Scientist: What is the target here, and which binder do we start from?

Colleague: The target is a GIY-YIG nuclease family protein from Archaea, and the sequence shown may be one domain of it. The family is named for a conserved sequence motif and is known for cutting DNA. The binder is a minibinder of 63 residues.

Scientist: These are the two starting sequences.
Target: MKGSYLLMLILEDDTNMRIGKLGNFSFNNGYYCYTGSALSGLKPRLERHIKKHKKNRWHIDYFRENATIYGSFTFISEERLECKINDIVAVLADCQPVRGFGSSDCSCFSHLNYFLHNPLKKLTQSLRRFSRESNFTLRFERFIE
Starting binder: MTEEEIARLSPHERKIYFLYELAAESRASGLNPRIRITFYPDGSVILRIDFPDGFTEIYRIRR

Predicted starting complex, target first:
């Protein structure tokens, strides 16, 4: 299945990281959301993000090394929804700490969004409304650890 | 379940209890979801909640 996705991550401690060629950044502990697309397939892309032991290819891979994925939304559609999804997420976010993070194919400032508090309820409400308006399939998955 | 009964559960059993709590919350939501819990031979457990508006929640426990 093709589509877009939203990764839900927790950074438990304030952490300094190098993000590929973008440079070094200080990240506050808290909740992060990363918006991406998997035009070659949602399942293999999400399975790759869950693995920690891999060769880093995208900005999110560097961030993932220090953060825990606790869930993901998938947006099953042939339509390119990534930028629209990120716009919704950004309205709710507290900030976007890294300019140009994962945003190569749109005018978005960043596809990494920071939240001081767990955004899951607010995001779920907004994304379900968007799904009804745009006629795509929305799923949420979480691993209980 | 009482707090004492919960404290006696293994880590795996506590995760399953948590899935049943999520299912109960969904039933009580008033949204009339379809709820399934599936136990797999490898020890994994999946809770699937399908809402009438087409939204699906999936919760997974690994062994």
């Amino acid at each position: 299945m093709k589509g877009s996705y939203l990764l839900m991550l927790i950074l438990e401690d304030d952490t300094n990281m190098r993000i590929g060629k973008l440079g070094n950044f200080s990240f506050n502990n808290g909740y992060y959301c990363y918006t991406g697309s998997a035009l070659s397939g949602l399942k293999p892309r999400l399975e790759r993000h869950i693995k920690k032991h891999k060769k880093n290819r995208w900005h999110i891979d560097y961030f993932r090394e220090n953060a825990t994925i606790y869930g993901s939304f998938t947006f099953i559609s042939e339509e390119r929804l990534e930028c629209k999804i990120n716009d919704i997420v950004a309205v709710l976010a507290d900030c976007q700490p890294v300019r140009g993070f994962g945003s190569s194919d749109c005018s978005c400032f960043s596809h990494l969004n920071y939240f001081l508090h767990n955004p899951l309820k607010k995001l779920t409400q907004s994304l379900r409304r968007f799904s009804r308006e745009s006629n795509f399939t929305l799923r949420f998955e979480r691993f209980i650890e | 379940m009482t707090e004492e009964e919960i404290a006696r559960l293994s880590p795996h059993e506590r995760k399953i209890y948590f899935l049943y709590e999520l299912a109960a919350e969904s039933r009580a939501s008033g949204l009339n979801p379809r709820i399934r819990i599936t136990f797999y031979p490898d020890g994994s457990v999946i809770l699937r909640i399908d809402f009438p508006d087409g939204f699906t929640e999936i919760y997974r426990i690994r062994r």

Colleague: Every structure and every verdict we discuss is computed, not measured: the complexes are models, and the binding calls are predictions based on how those modeled interfaces score. Whether any of these designs really binds is unknown.

Scientist: Where on the target does the binder sit?

Colleague: On a surface built from three pieces. One is a helix with Thr124, Arg128 and Arg132. Another is a strand running from Leu138 to Phe143, with Phe73 on a strand nearby. The last is the chain end, Ile144 and Glu145. The binder lays its strand 3, residues 55 to 61, along the target strand, with backbone-to-backbone hydrogen bonds from Thr56, Ile58 and Arg60. Binder Phe55 rests among Phe73, Thr124, Arg128, Leu138, Arg139 and Phe140, and binder Asp53 forms salt bridges with Arg128 and Arg132. Helix 2 of the binder reaches the chain end through Lys15 and Phe18.

Scientist: The starting binder is our first parent sequence, then. The first candidate has one substitution on helix 2, lysine 15 to tyrosine. How does it fare?

Colleague: It is predicted to be strongly deleterious, so the parent sequence stays as it is. Lys15 lies against target Ile144 and Glu145. Tyr15 keeps both contacts and even adds a side-chain hydrogen bond to the backbone of Glu145, while binder Phe55 loses its contact with Arg139. The contacts alone don't account for so large a drop. One inference is that a positive charge suits the neighborhood of acidic Glu145, and tyrosine has none.

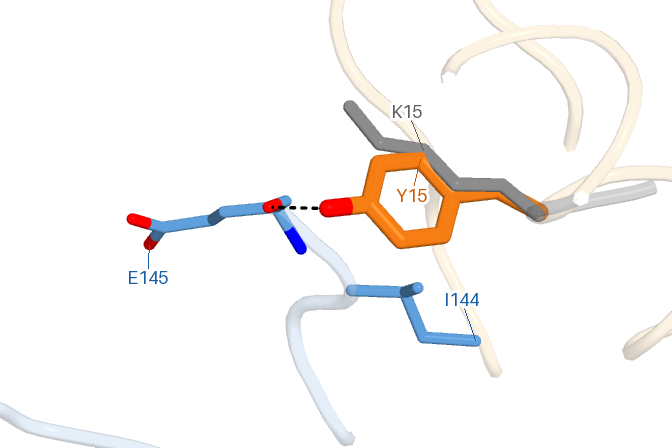
Lysine 15 to tyrosine near target Ile144 and Glu145, with the old side chain in gray, the new one in orange and the target's residues in blue. Here and below, any dashes link polar atoms that lie close in one sampled model; the discussion ignores those that don't recur across predictions.

Scientist: One turn along the same helix, the next candidate changes phenylalanine 18 to glutamate. What does that do?

Colleague: The predicted effect is positive, and Glu18 enters the parent sequence. Phe18 touches only target Ile144. Glu18 keeps that contact and adds a salt bridge with target Arg142. The likely reason is simple charge pairing: a negative side chain answers an arginine that the phenyl ring could not.

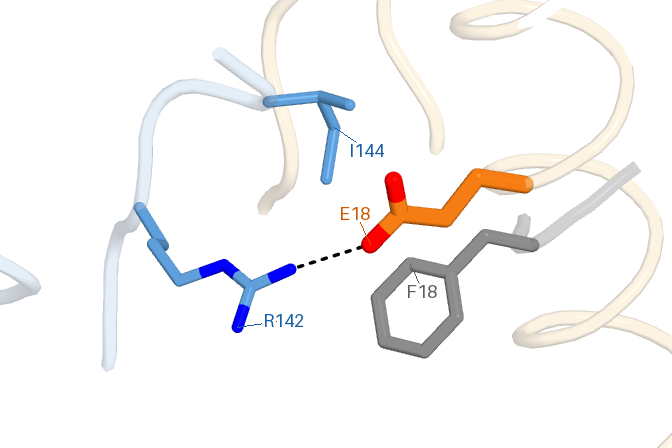
Phenylalanine 18 to glutamate beside target Arg142 and Ile144.

Scientist: Now three substitutions together: lysine 15 to methionine on helix 2, glutamate 57 to tyrosine on strand 3, and arginine 62 to glutamine in the loop after it.

Colleague: This candidate is strongly disfavored by the calculation, and none of the three is kept. Met15 no longer holds Ile144 and Glu145, and Gln62 loses the contact Arg62 has with target Phe143. Tyr57 does keep Glu57's contact with Phe140 and gains a hydrogen bond to Arg142. Around them, binder Glu18 loses its packing on Ile144, and binder Arg14 comes close to Arg142, a like charge. The lost contacts probably outweigh the gained one, but the three effects can't be separated.

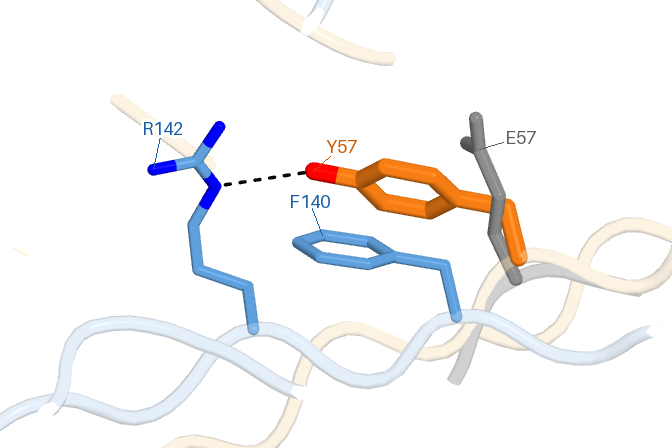
Glutamate 57 to tyrosine, with target Phe140 and Arg142.

Scientist: Next is the residue with the most neighbors, at the start of strand 3: phenylalanine 55 to glutamate.

Colleague: That is expected to be a much weaker binder, and Phe55 stays. Phe55 touches six target residues, among them Phe73, Leu138 and Phe140. Glu55 holds none of them steadily, and the whole binder is modeled in a different position. A charged side chain is likely a poor replacement for a ring in such a largely hydrophobic setting, even with Arg128 nearby.

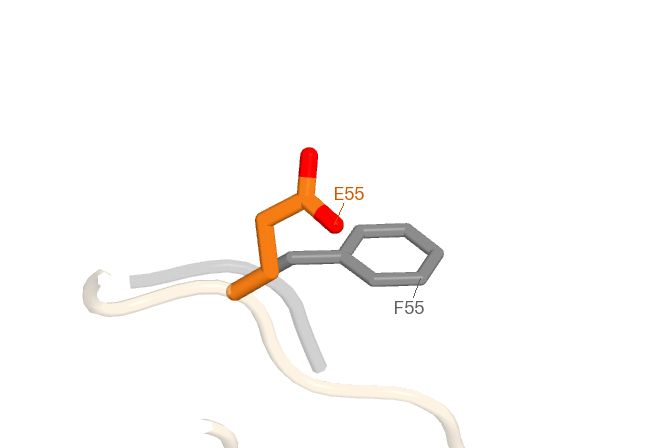
Phenylalanine 55 to glutamate, with the old binder laid onto the new pose and no target residue close enough to be drawn.

Scientist: Another triple: leucine 22 to isoleucine on helix 2, plus glutamate 57 to aspartate and isoleucine 58 to aspartate in strand 3.

Colleague: Strongly deleterious, by the prediction, and all three are dropped. Leu22 only grazes Ile144 to begin with. Glu57 packs on Phe140, and Ile58 packs on Glu141 while its backbone pairs with Phe140 and Arg142. In the new model the binder shifts and all of these contacts go. Placing an acidic side chain at 58, close to target Glu141, may contribute through charge repulsion, but the candidate can't show which substitution matters most.

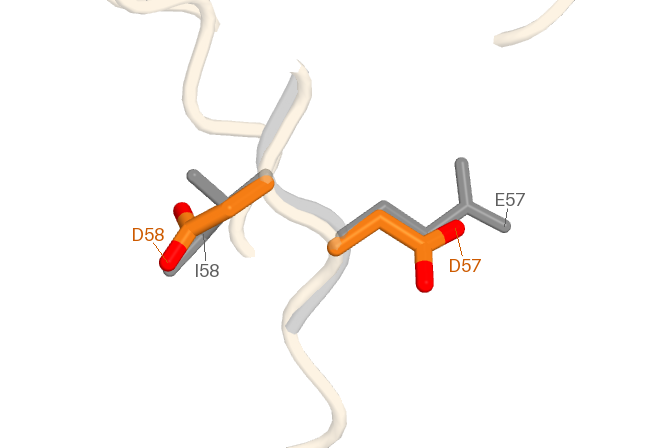
Isoleucine 58 to aspartate and glutamate 57 to aspartate, with the old binder laid onto the new pose and no target residue close enough to be drawn.

Scientist: What about serine 29 to threonine on helix 2, phenylalanine 55 to tyrosine and arginine 60 to tyrosine, made together?

Colleague: Together they are predicted to be beneficial, and all three join the parent sequence. Residue 29 has no steady target contact before or after. Tyr55 keeps Thr124, Arg128, Leu138 and Phe140 but gives up Phe73 and Arg139. Tyr60 loses the salt bridge Arg60 makes with Glu141, yet still packs on Glu141 and Phe143 and keeps its backbone hydrogen bonds with Arg142 and Ile144. Perhaps aromatic surface with a polar hydroxyl suits this mixed strand, but no single substitution can claim the gain.

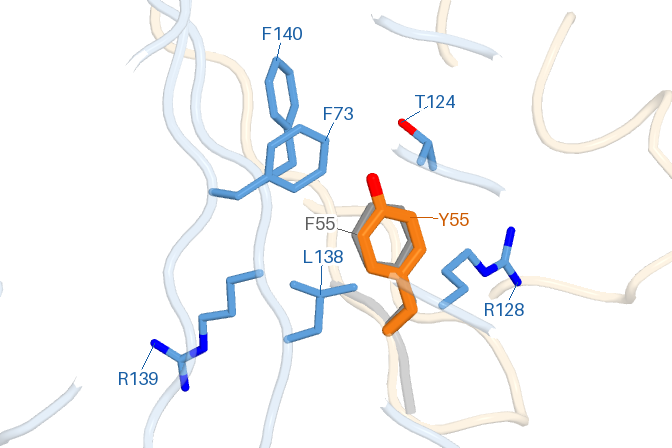
Phenylalanine 55 to tyrosine among target Phe73, Thr124, Arg128, Leu138, Arg139 and Phe140.

Scientist: The next candidate works in the loop after helix 2, with leucine 31 to glutamate.

Colleague: It is favored by the calculation, so Glu31 is carried forward. Leu31 makes only slight contact with target Arg128, whereas Glu31 forms a salt bridge with it. Since this is the only substitution, the gain belongs to it, and opposite charges are the likely reason.

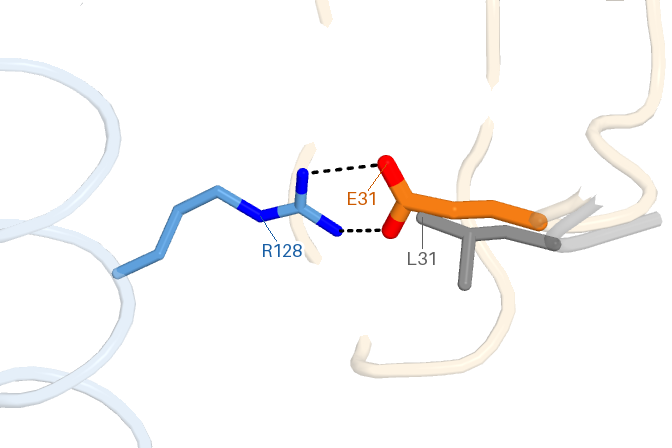
Leucine 31 to glutamate beside target Arg128.

Scientist: Back on helix 2, take serine 26 to alanine.

Colleague: Neutral, according to the prediction, and Ser26 remains. Neither side chain has a steady contact with the target, so a small change in polarity here has little to act on.

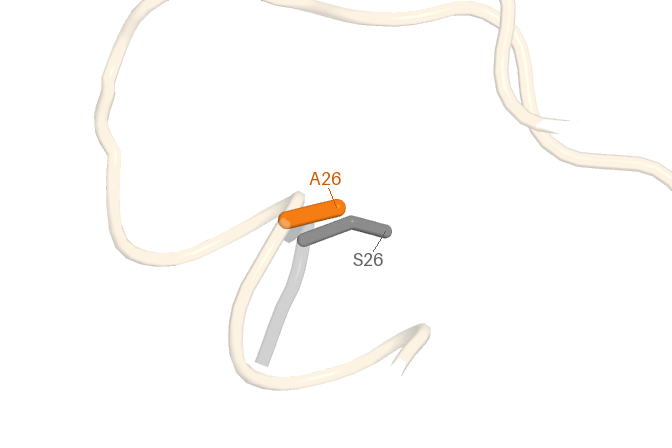
Serine 26 to alanine, with no target residue close enough to be drawn.

Scientist: Position 15 comes up again, this time as lysine 15 to arginine.

Colleague: No real change is expected, and Lys15 is retained. Arg15 packs on Ile144 and Glu145 just as lysine does. Both are long and positively charged, which probably explains why they are interchangeable.

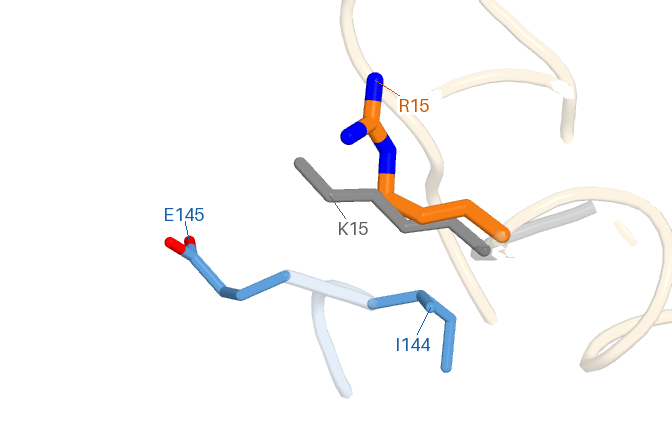
Lysine 15 to arginine near target Ile144 and Glu145.

Scientist: And lysine 15 to tyrosine once more, now that the parent sequence carries Glu18, Thr29, Glu31, Tyr55 and Tyr60?

Colleague: Even in this background, the predicted effect is strongly negative, and the substitution is rejected. Tyr15 again keeps Ile144 and Glu145 and gains the hydrogen bond to the backbone of Glu145. This time Glu18 loses both its salt bridge with Arg142 and its packing on Ile144. That loss offers a partial explanation, and the missing positive charge at 15 remains a plausible one in both backgrounds.

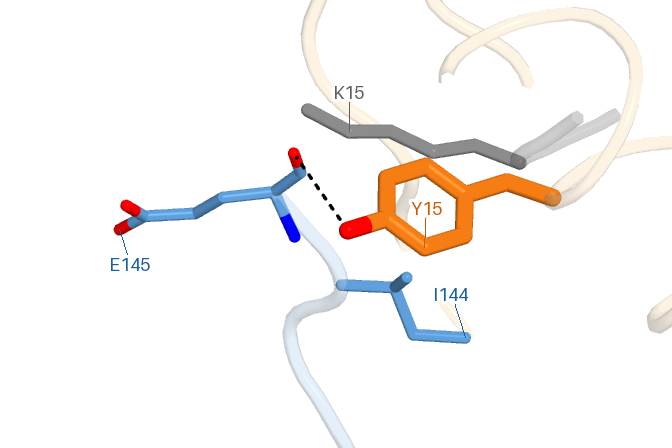
Lysine 15 to tyrosine in the updated parent sequence, with target Ile144 and Glu145.

Scientist: Strand 2 has not been touched so far. What happens with serine 44 to asparagine?

Colleague: The calculation sees it as neutral, and Ser44 stays. Neither the serine nor the slightly larger asparagine reaches the target steadily, so the interface is essentially unaffected.

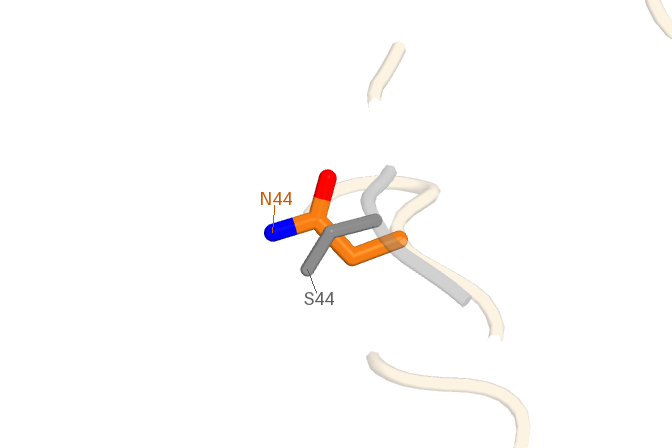
Serine 44 to asparagine, with no target residue close enough to be drawn.

Scientist: Tyrosine 55 to methionine keeps a sizable, uncharged side chain. How does that do?

Colleague: It is expected to be a weaker binder, though the drop is smaller than the one for glutamate at this position. Tyr55 remains in the parent sequence. Met55 still packs on Arg128, Leu138 and Phe140 and picks up Phe73, but it loses Thr124. With the contact lists so similar, the likelier difference is the ring itself: methionine is greasy but not aromatic.

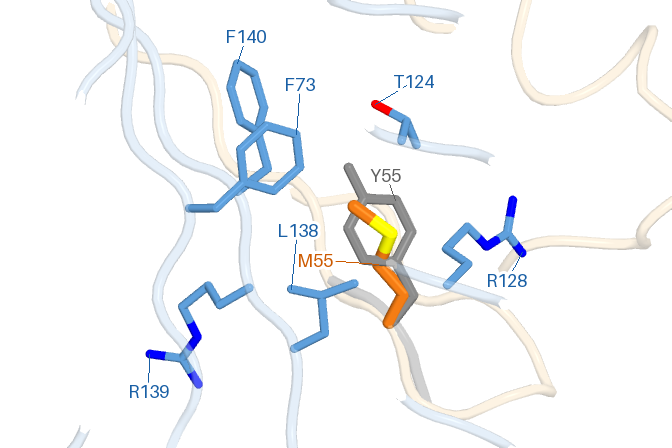
Tyrosine 55 to methionine among target Phe73, Thr124, Arg128, Leu138, Arg139 and Phe140.

Scientist: Leucine 22 to isoleucine appeared earlier in a triple. What does it do alone?

Colleague: By itself it is predicted to be neutral, and Leu22 is kept. Leu22 grazes Ile144, and Ile22 grazes Ile144 and Arg142. The two side chains are alike in size and greasiness, so this substitution is unlikely to be what sinks the earlier triple.

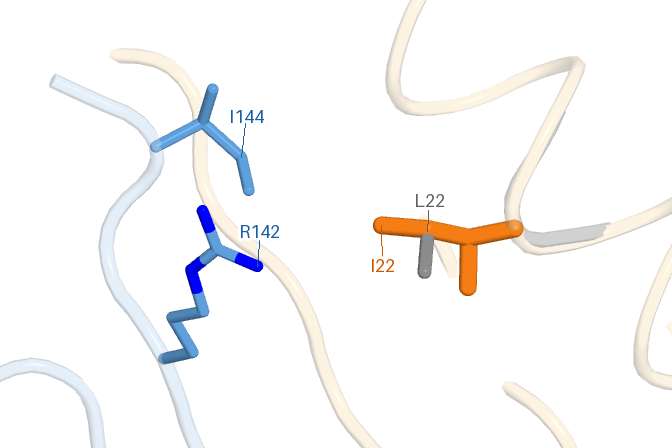
Leucine 22 to isoleucine near target Arg142 and Ile144.

Scientist: At the end of the chain, consider arginine 62 to methionine.

Colleague: The predicted effect is neutral, so Arg62 stays. Both side chains pack on target Phe143. Contact with that ring apparently doesn't depend on the arginine's charge.

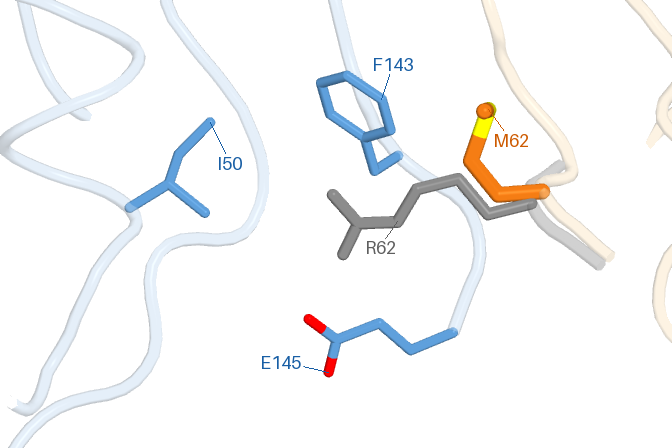
Arginine 62 to methionine, with target Ile50, Phe143 and Glu145.

Scientist: Next, arginine 48 to glutamate on strand 2, with threonine 56 to glutamate and glutamate 57 to valine on strand 3.

Colleague: Strongly disfavored, and the parent sequence keeps all three original residues. Arg48 sits close to target Arg139, so reversing its charge looks reasonable on paper. Yet the binder is modeled in a different position, where Glu48 makes no steady contact, residue 56 loses its backbone hydrogen bonds with Leu138 and Phe140, and residue 57 loses Phe140. The strand pairing is gone, but which substitution disrupts it can't be told.

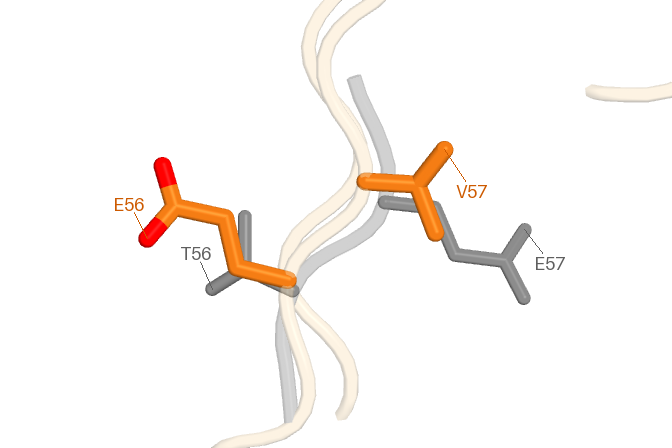
Threonine 56 to glutamate and glutamate 57 to valine, with the old binder laid onto the new pose and no target residue close enough to be drawn.

Scientist: And glutamate 31 to aspartate, threonine 56 to tyrosine and isoleucine 58 to arginine?

Colleague: This candidate is predicted to be deleterious, if less severely, and nothing from it is carried forward. Asp31 keeps the salt bridge with Arg128. Tyr56 keeps its backbone pairing and adds packing and a hydrogen bond to Arg139. Arg58 also keeps its backbone pairing, but brings a positive charge close to Arg139. That repulsion is a reasonable suspect, though the three substitutions are not separated.

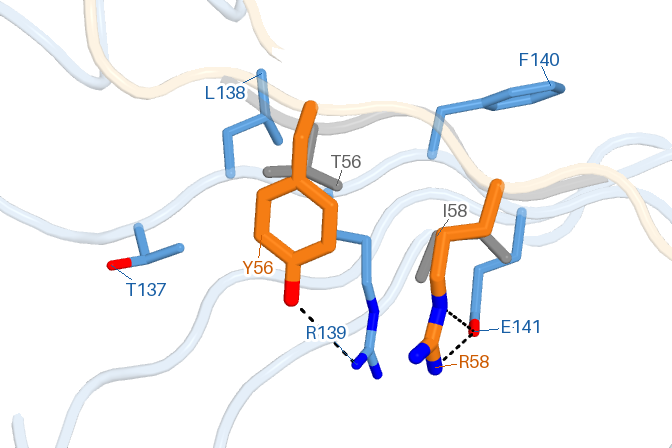
Threonine 56 to tyrosine and isoleucine 58 to arginine, with target Thr137, Leu138, Arg139, Phe140 and Glu141.

Scientist: Position 62 returns with arginine 62 to phenylalanine.

Colleague: Again there is no meaningful change in predicted binding, and Arg62 holds its place. Phe62 packs on Phe143, as arginine and methionine do. Side chains this different in charge and shape all seem acceptable as long as they reach that ring.

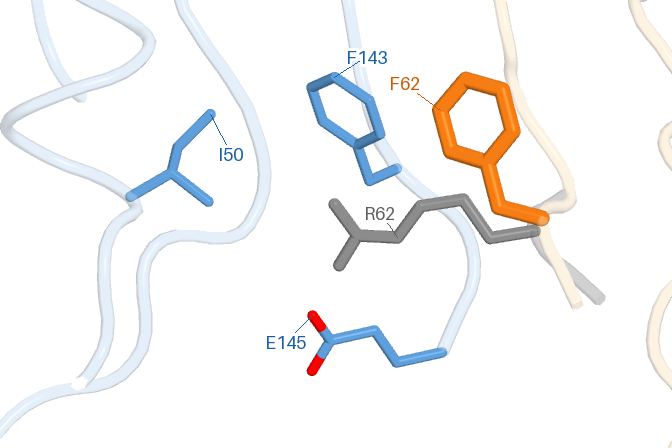
Arginine 62 to phenylalanine, with target Ile50, Phe143 and Glu145.

Scientist: Then there is histidine 12 to tyrosine on helix 2, isoleucine 37 to methionine on strand 1, and threonine 56 to isoleucine on strand 3.

Colleague: The prediction is strongly negative, and the parent sequence is unchanged. His12 and Ile37 have no steady target contact, while Thr56 pairs through its backbone with Leu138 and Phe140. For the new candidate, the model can't place the binder with any confidence, so its contacts can't be read and the cause stays open.

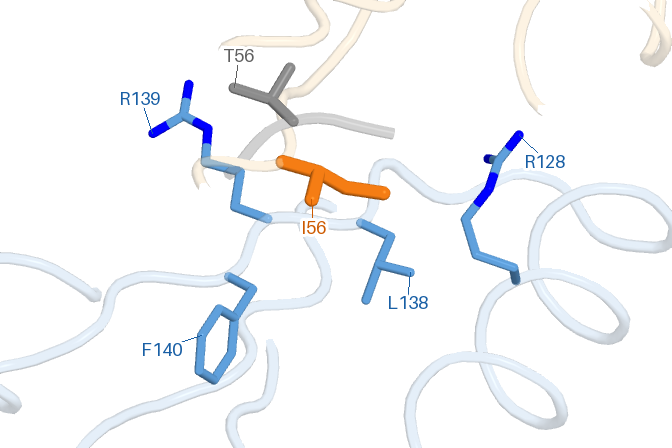
Threonine 56 to isoleucine, with target Arg128, Leu138, Arg139 and Phe140.

Scientist: Which sequence comes out on top, then?

Colleague: The parent sequence as it now stands, with Glu18, Thr29, Glu31, Tyr55 and Tyr60. It is expected to be a much stronger binder than the starting one, and its modeled interface is confident.
Final binder: MTEEEIARLSPHERKIYELYELAAESRATGENPRIRITFYPDGSVILRIDFPDGYTEIYYIRR

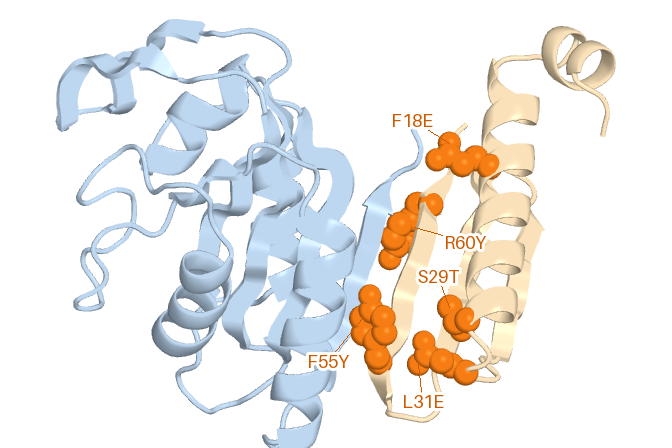
The whole final complex, target in pale blue and binder in pale orange, with the side chains that differ from the start as orange spheres.

Scientist: What does this target want from a binder, as far as the predictions go?

Colleague: They favor acidic side chains facing the target's arginines. Glutamate at 18 answers Arg142 and glutamate at 31 answers Arg128, each helping on its own. Asp53 pairs with Arg128 and Arg132 as well, though no substitution tests it.

Position 55 calls for an aromatic side chain: methionine is disfavored and glutamate strongly so. Tyrosine sits there in the best design, but it arrives with two other substitutions, so its edge over phenylalanine is unproven. The same doubt covers Tyr60.

Position 15 favors a long, positive side chain. Lysine and arginine are equivalent, while tyrosine is strongly disfavored twice, despite its extra hydrogen bond. Position 62 is tolerant, accepting arginine, methionine or phenylalanine against Phe143.

Along residues 56 to 58, the safest course is to preserve the strand pairing with Leu138, Phe140 and Arg142. Every candidate that alters this stretch is disfavored, but always with several substitutions at once, so no single side chain there can be ruled out. What the predictions advise against is a charge in place of the ring at 55, loss of the positive charge at 15 and, more tentatively, new positive charge near Arg139.